# Tuning a nanobody against the Hcp tube protein

The target is Hcp from Planctomycetota, the tube protein of a type VI secretion system.

Target sequence: MTRRSKGSKRPPRLVDVRPQRRTITFREERNSIMAVYLKFDSIDGACTDKGYEKWVMASNYNVLGTRQLMTSAGGGAQTSAERTTGSTVLGPIEAVMNTDKSTAKLLAHTFGGKMVKKVEIAETTTVGGKSELNNHFELSDVLLTLIQIGGDGRGNQQTRVLMMPTKIKHKYQEIDPKDGSLKGTVEGEYDSEAKVAK

Starting nanobody: QVQLQESGGGLVQPGGSLRLSCAASGFTLKNYPMRWYRQAPGEEREFVAFIMPFSVRINYADSVKGRFTISRDNGKNTLYLQMNSLKPEDTAVYFCVAILSNDNESWGQGTQVTVSS

In silico complex, binder last:
């Protein structure tokens, strides 16, 4: 409800304000622009952004992993030791991307059950004219288990995929959104075939 | 101020090796995509190699794959191109390039490599 009902007695503040508020927020509160890119080994996308040519531009991603907890006898709560003995499932990992020339090959891989050796997800933050790699995932031996292709008739075409890797590596670089300064890097990885985390 | 300065070019016999260096100032080189390009006289610039931030991905042109190695030394803020098994076709001016953003890239002045049979 962004506007009022017709019963509003005073239209103070004004509030046809969505464009105005967006403009104010964009300029005054932060100088950062985010972008997400995916690279599928041996499959070229249409991205032309410098540094990411032939990648696929994406609007969002979601990395999921779970640990299956064992049920205690009698239905009671698990101890801390029991909670750590369950198995781990990597995925599904979701990406929503621009439909481009990669889509046909991704569709063929999905329906043919053909693995992609490596998939990378790169998220960048651009601050002060510099684009920093903020978040990076490297997925190994990826099986595509879903592809969903849609369009809205206005030039917005998107391709959604679900990915099941056997190994994930994650690198995170903290970046101050106001000035682009680096605050530190952390990493982690998990290999589901070896059941080794680092 | 962002600057790149290439060095290490020169004259070398076919089959020889050279190591190009690209010293960066005004920014931390490891945080950005870095590239080597080359340009022979009368030709367009040709991609040679790139390295992504934190070395998460490295790629080469097919014509140099297996012979050239891109790397960097974070302590010296310097990018390298090790060129082995050089051929006359590798003769060119080699440029170091930093991709600071989609709208902001910085080029060095180039260093000449000549492979003479």
């Amino acid at each position: 409800m962004t506007r009022r009902s017709k019963g509003s007695k005073r239209p103070p503040r004004l509030v046809d304000v969505r464009p105005q508020r967006r403009t104010i927020t964009f300029r005054e509160e932060r100088n950062s622009i985010m972008a997400v890119y995916l690279k599928f080994d041996s499959i070229d996308g249409a991205c032309t952004d410098k540094g990411y040519e032939k990648w696929v531009m994406a609007s969002n991603y979601n990395v999921l992993g779970t640990r299956q907890l064992m049920t205690s006898a009698g239905g009671g709560a698990q101890t801390s030791a029991e909670r750590t003995t369950g198995s781990t499932v990597l995925g599904p990992i979701e990406a929503v991307m621009n439909t481009d020339k990669s889509t046909a090959k991704l569709l063929a891989h999905t329906f043919g059950g053909k693995m992609v050796k490596k998939v990378e997800i790169a998220e960048t933050t651009t601050v002060g004219g510099k684009s920093e790699l903020n978040n990076h995932f490297e997925l190994s031996d990826v099986l595509l288990t879903l592809i969903q292709i849609g369009g809205d008739g206005r030039g917005n075409q998107q391709t959604r995929v679900l990915m099941m890797p056997t190994k994930i590596k994650h690198k995170y670089q903290e970046i101050d959104p106001k000035d682009g300064s680096l605050k530190g890097t952390v990493e982690g990885e998990y290999d589901s075939e070896a059941k080794v985390a680092k | 101020q962002v600057q790149l300065q290439e060095s290490g070019g020169g004259l070398v016999q076919p089959g020889g090796s050279l190591r190009l260096s690209c010293a960066a100032s005004g920014f931390t080189l490891k945080n950005y995509p870095m590239r080597w390009y080359r340009q022979a006289p009368g030709e367009e610039r040709e991609f040679v190699a790139f390295i992504m931030p934190f070395s998460v991905r490295i790629n080469y042109a097919d014509s140099v794959k297996g012979r050239f190695t891109i790397s960097r030394d974070n302590g010296k803020n310097t990018l390298y191109l090790q060129m082995n098994s050089l051929k006359p076709e590798d003769t060119a001016v080699y440029f170091c390039v930093a991709i600071l953003s989609n709208d902001n890239e910085s080029w060095g002045q180039g260093t000449q490599v000549t492979v003479s049979s």

The site combines strand residues of the target, including Glu120, Lys130 to Leu133, Lys171 and Gln173, with loops around Asp49 to Trp55 and Gly180 to Leu182. All three of the nanobody's binding loops, CDR1, CDR2 and CDR3, reach it. Numbering is sequential along each chain and follows no antibody scheme.

The structures here are computed, so every effect on binding is a prediction, not a measurement. Each candidate is built from and compared with the reference, the best design so far.

## 1. Pro33Asp

Problem: What does Pro33Asp do in CDR1?

Solution: It is expected to hurt binding badly. Pro33 rests against target Gly51, whereas the aspartate candidate has no reliable docked structure. A negative charge may be unwelcome beside a target loop that already carries Asp49 and Glu53.

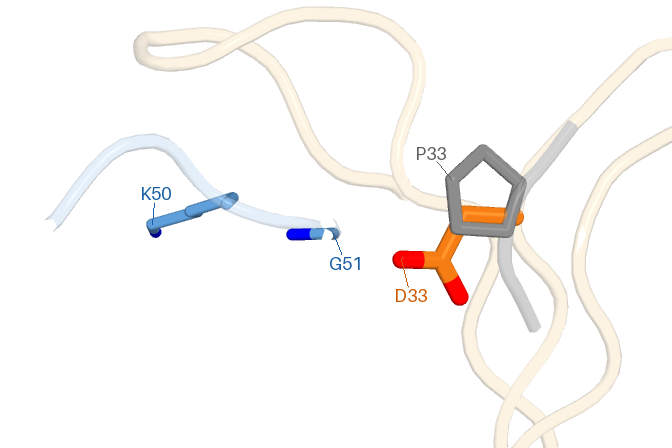
Pro33Asp near target Lys50 and Gly51, with the old side chain in gray, the new one in orange and target residues in blue. In every panel, a dashed line is a polar contact in that particular model; the text counts only contacts that most of the models share.

## 2. Arg57His

Problem: How does Arg57His fare in CDR2?

Solution: Affinity is expected to fall sharply. Arg57 lies against target Lys39 and forms salt bridges with Asp41 and Glu120. Histidine is shorter and mostly uncharged, so it probably cannot serve those acids, and the complex becomes uncertain.

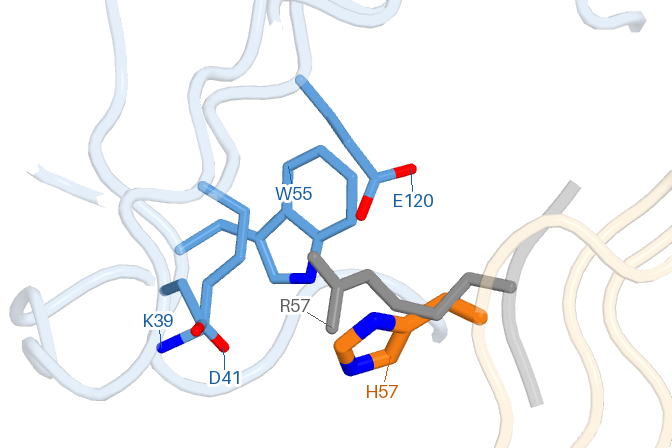
Arg57His with target Lys39, Asp41, Trp55 and Glu120.

## 3. Asn31Lys + Ser101Gln

Problem: What happens when Asn31Lys + Ser101Gln alters CDR1 and CDR3 together?

Solution: The pair is expected to reduce affinity greatly. In the reference, Asn31 touches target Leu182, while Ser101 meets target Lys130 and hydrogen bonds to the Gly129 backbone. The candidate cannot be placed with confidence, and this comparison cannot divide the blame between the mutations.

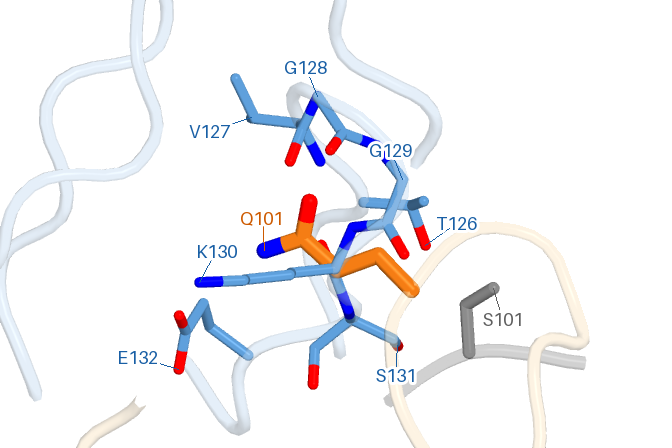
Ser101Gln laid onto the earlier pose, beside target Thr126 to Glu132.

## 4. Phe54His

Problem: How does swapping CDR2 rings with Phe54His affect binding?

Solution: It is expected to hurt a great deal. Phe54 leans on target Lys171 and Gln173, and no dependable arrangement emerges with histidine. The smaller, more polar ring may cover the carbon-rich parts of those side chains less well.

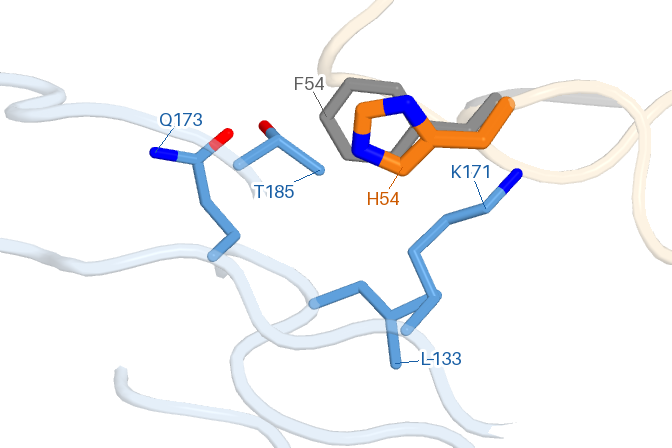
Phe54His laid onto the earlier pose, with target Leu133, Lys171, Gln173 and Thr185.

## 5. Asn31Arg

Problem: What does Asn31Arg bring to CDR1?

Solution: It is expected to enhance affinity, and the candidate becomes the reference. Arg31 keeps asparagine's contact with target Leu182, adding a salt bridge to Glu132 and a hydrogen bond to the Gly180 backbone. Its length and broad, charged tip seem well suited to reaching all three.

Elsewhere, binder Phe54 gains contact with target Leu182 and binder Val56 with target Leu133, while Arg57 loses its bridge to target Asp41.

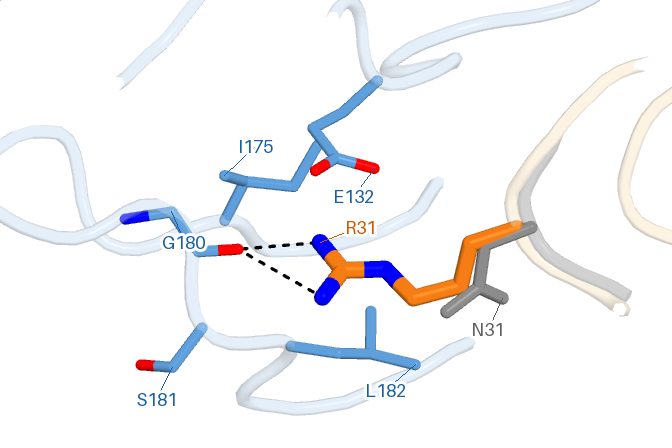
Arg31 replaces asparagine (Asn31Arg) near target Glu132, Gly180 and Leu182.

## 6. Arg31Phe

Problem: What if Arg31Phe puts an aromatic ring there?

Solution: A large loss of affinity is expected, and the modelled placement becomes unreliable. Phenylalanine could in principle lie against target Leu182, but it can neither pair with Glu132 nor donate a hydrogen bond to Gly180. Bulk alone appears insufficient.

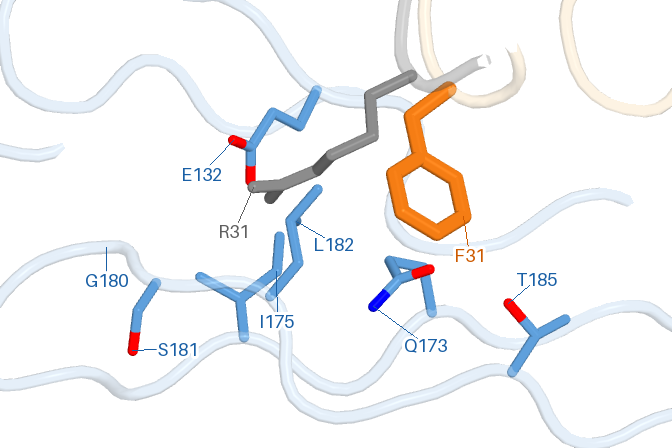
Arg31Phe with target Glu132, Ile175, Gly180 and Leu182.

## 7. Tyr32His

Problem: How does the neighboring CDR1 position take Tyr32His?

Solution: This mutation is expected to hurt severely. Tyr32 packs against target Lys130 and Glu132 and hydrogen bonds to the latter. The histidine candidate yields no convincing complex, perhaps because its shorter side chain cannot do both jobs.

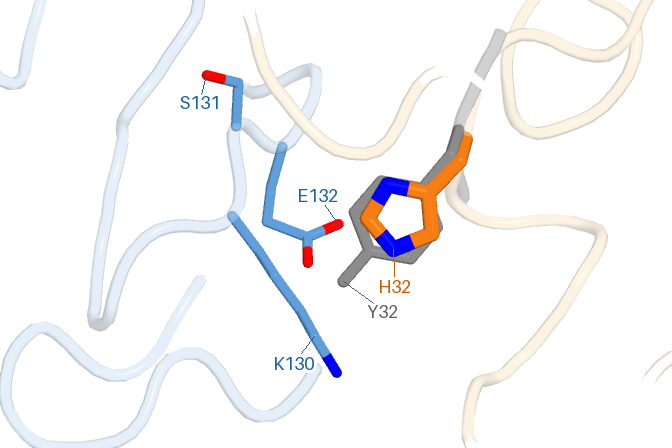
Tyr32His beside target Lys130, Ser131 and Glu132.

## 8. Leu100Phe

Problem: What follows from enlarging a CDR3 side chain with Leu100Phe?

Solution: Affinity is expected to stay about the same, so Leu100 remains. Both residues make a backbone-to-backbone hydrogen bond with target Ser131, which needs no particular side chain. Phenylalanine adds contact with target Lys130, and binder Asn102 gains a hydrogen bond to target Asp49. However, Ser101 loses its hold on target Gly129 and Lys130, so the changes may cancel.

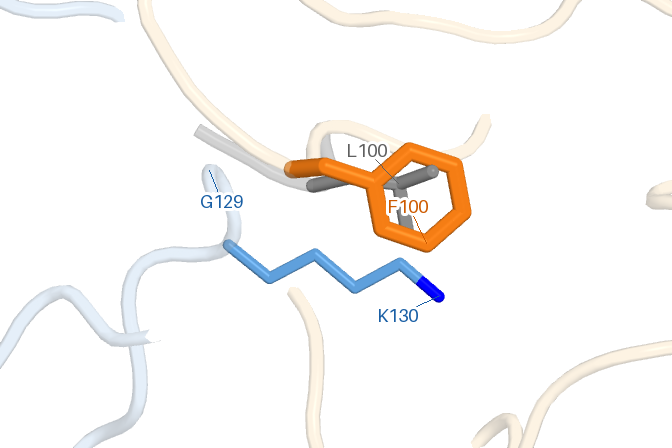
Leu100Phe near target Gly129 and Lys130.

## 9. Arg31Lys

Problem: How do two positive side chains compare in Arg31Lys?

Solution: Lysine is expected to reduce affinity, so arginine stays. Lys31 keeps the salt bridge to target Glu132 and the hydrogen bond to Gly180, and it packs against Glu132, but the Leu182 contact disappears. This suggests that arginine's shape matters along with its charge.

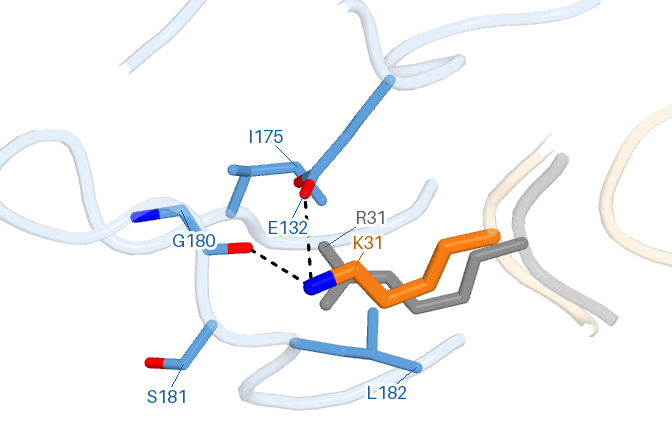
Arg31Lys with target Glu132, Gly180 and Leu182.

## 10. Arg57Ile

Problem: What is the effect of a hydrophobic residue in CDR2, through Arg57Ile?

Solution: Binding is expected to suffer heavily. In this reference, Arg57 touches target Lys39 and forms a salt bridge with Glu120, though it also sits near the like charge of Lys118. Isoleucine removes both attraction and repulsion, leaving no trustworthy pose. As with histidine, losing the long, positive side chain is the likely cause.

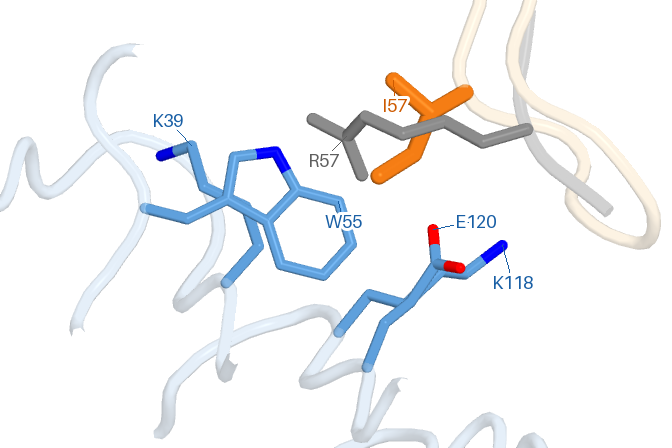
Arg57Ile among target Lys39, Trp55, Lys118 and Glu120.

## 11. Ser101Ile

Problem: How does CDR3 respond to Ser101Ile?

Solution: The mutation is expected to reduce affinity steeply. Serine contacts target Lys130 and hydrogen bonds to the Gly129 backbone, while the isoleucine candidate fails to dock convincingly. Leu100Phe shed those serine contacts without overall cost, so the trouble may lie in putting a branched, nonpolar group against the target's backbone.

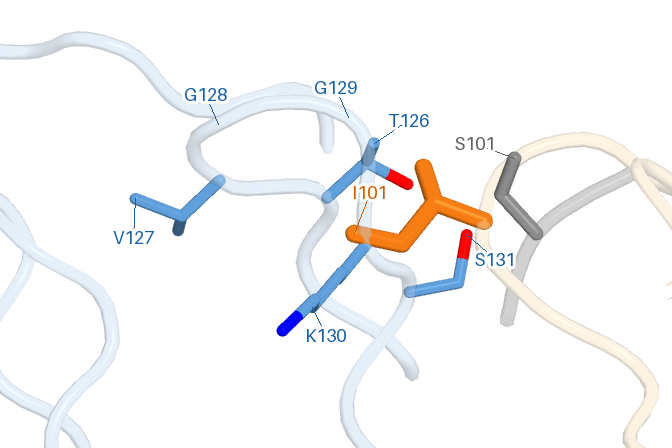
Ser101Ile laid onto the earlier pose, beside target Thr126 to Ser131.

## 12. Gly26Tyr

Problem: What does Gly26Tyr do at the start of CDR1?

Solution: It is expected to make little difference and is not kept. Glycine and tyrosine both only graze target Lys130, so the position seems too peripheral for a ring to matter.

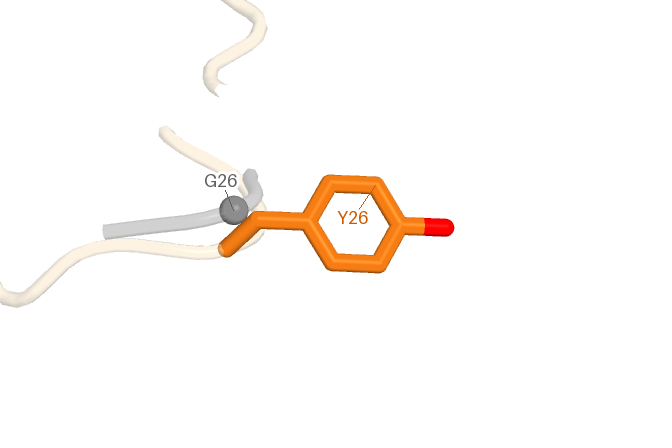
Gly26Tyr, with no target residue close enough to be drawn.

## 13. Phe50Gln

Problem: Where does Phe50Gln, at the base of CDR2, take the design?

Solution: It is expected to help, and this candidate is the new reference. Like phenylalanine, the binder's Gln50 touches target Gly51, but its amide also hydrogen bonds to that residue's backbone. A polar side chain plausibly suits this exposed stretch of loop.

Binder Met52 also reaches target Gly51, and Arg57 regains its bridge to target Asp41. Meanwhile, Phe54 and Val56 lose their contacts with target Leu182 and Leu133, so the benefit may not rest on a single bond.

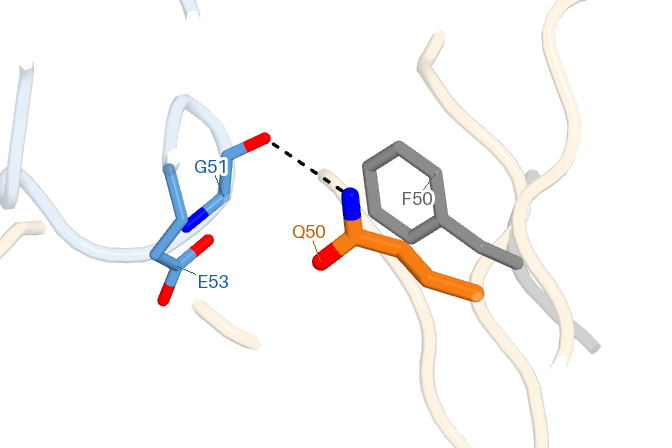
Phe50Gln near target Gly51 and Glu53.

## 14. Ser101Gln

Problem: What does Ser101Gln do on its own in the current reference?

Solution: Essentially no change in affinity is expected, and serine stays. Glutamine preserves the hydrogen bond to target Gly129 but loses the Lys130 contact. Binder Asn102 gains a backbone-to-backbone bond with target Lys50, and Phe54 and Val56 recover their leucine contacts. In exchange, Gln50 lets go of target Gly51, and Arg57 of target Asp41.

Position 101 thus accepts a larger polar residue. That casts suspicion on Asn31Lys in candidate 3, although the background differs.

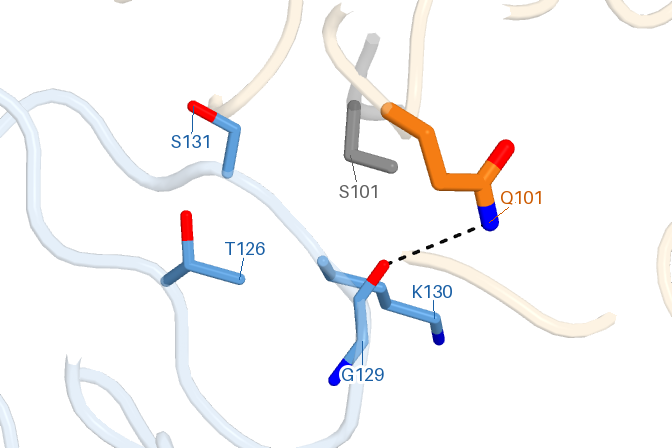
Ser101Gln with target Thr126, Gly129, Lys130 and Ser131.

## 15. Glu105Lys

Problem: What comes of reversing a CDR3 charge with Glu105Lys?

Solution: It is expected to hurt substantially. Glu105 lies against target Lys50 and forms a salt bridge with it, whereas Lys105 keeps no lasting contact with the target. An attractive pair has probably become a repulsive one.

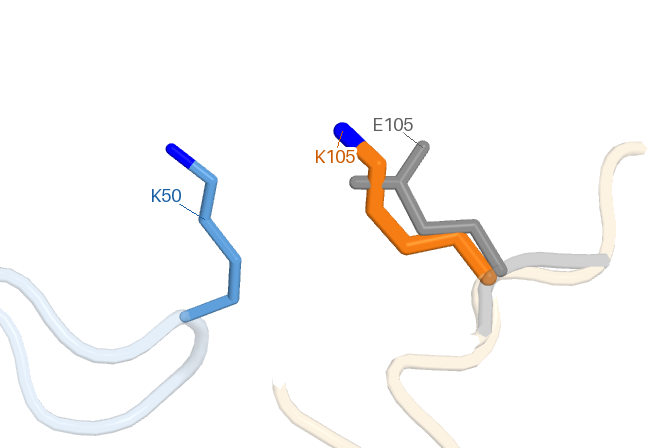
Glu105Lys and target Lys50.

## 16. Pro33Ser + Asn102Lys

Problem: How does Pro33Ser + Asn102Lys, spanning CDR1 and CDR3, perform?

Solution: Together they are expected to enhance affinity, and both are kept. Ser33 gives up proline's contact with target Gly51 and finds no steady replacement. Lys102, like asparagine, touches target Asp49, and its hydrogen bond to target Lys50 is now backbone to backbone. A positive charge near Asp49 may be favorable, but no salt bridge appears, and neither mutation was tried alone.

Arg31 now also packs against target Glu132, and Phe54 and Val56 regain target Leu182 and Leu133. The binder's Gln50 and Met52 lose their contacts with target Gly51.

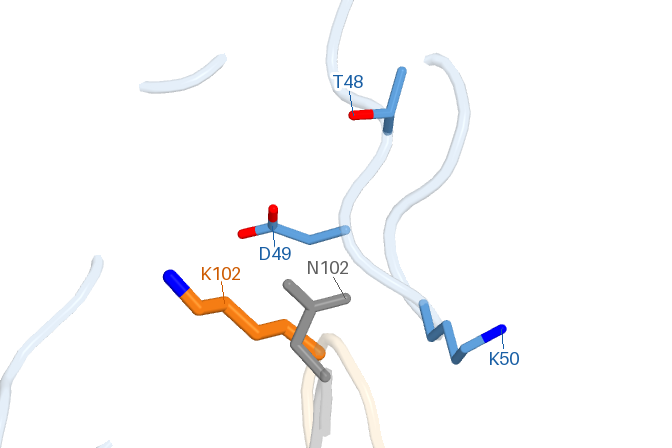
Asn102Lys beside target Thr48, Asp49 and Lys50.

## What this target wants

Candidate 16 is the best overall, carrying Asn31Arg + Pro33Ser + Phe50Gln + Asn102Lys. Its modelled interface is confident, and it is expected to bind far better than the starting nanobody.

Final sequence: QVQLQESGGGLVQPGGSLRLSCAASGFTLKRYSMRWYRQAPGEEREFVAQIMPFSVRINYADSVKGRFTISRDNGKNTLYLQMNSLKPEDTAVYFCVAILSKDNESWGQGTQVTVSS

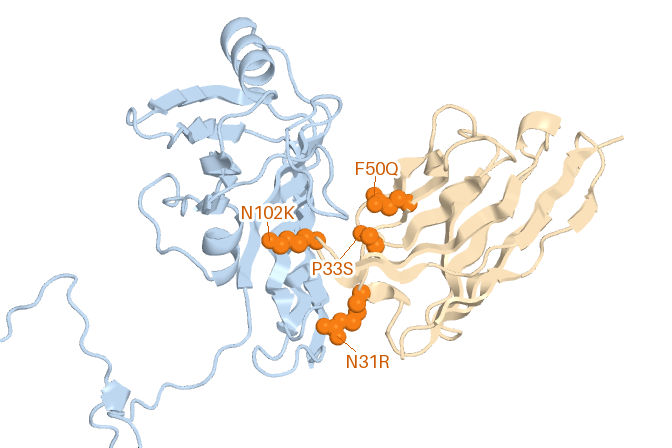
The final complex, with the target in pale blue, the binder in pale orange and side chains that differ from the start as orange spheres.

The predictions favor complementary charges on the binder: Arg31 for target Glu132, Arg57 for target Glu120, and Glu105 for target Lys50. They also favor two large aromatic rings, Tyr32 against target Lys130 and Glu132, and Phe54 against target Gln173 and Leu182. Binder Arg35 pairs with target Glu53, and Met52, Pro53, Val56 and Ile99 add nonpolar packing, though none of these was varied.

In CDR3, positions 100 and 102 bond through their backbones to target Ser131 and Lys50 and allow some choice of side chain. Polar residues are preferred at binder positions 50 and 101, while Ser33 and Lys102 are supported only as a pair.

The models argue against histidine at 32 or 54, replacing Arg31 with lysine or phenylalanine, and shorter, uncharged residues at 57. They also disfavor aspartate at 33, isoleucine at 101 and a positive charge at 105.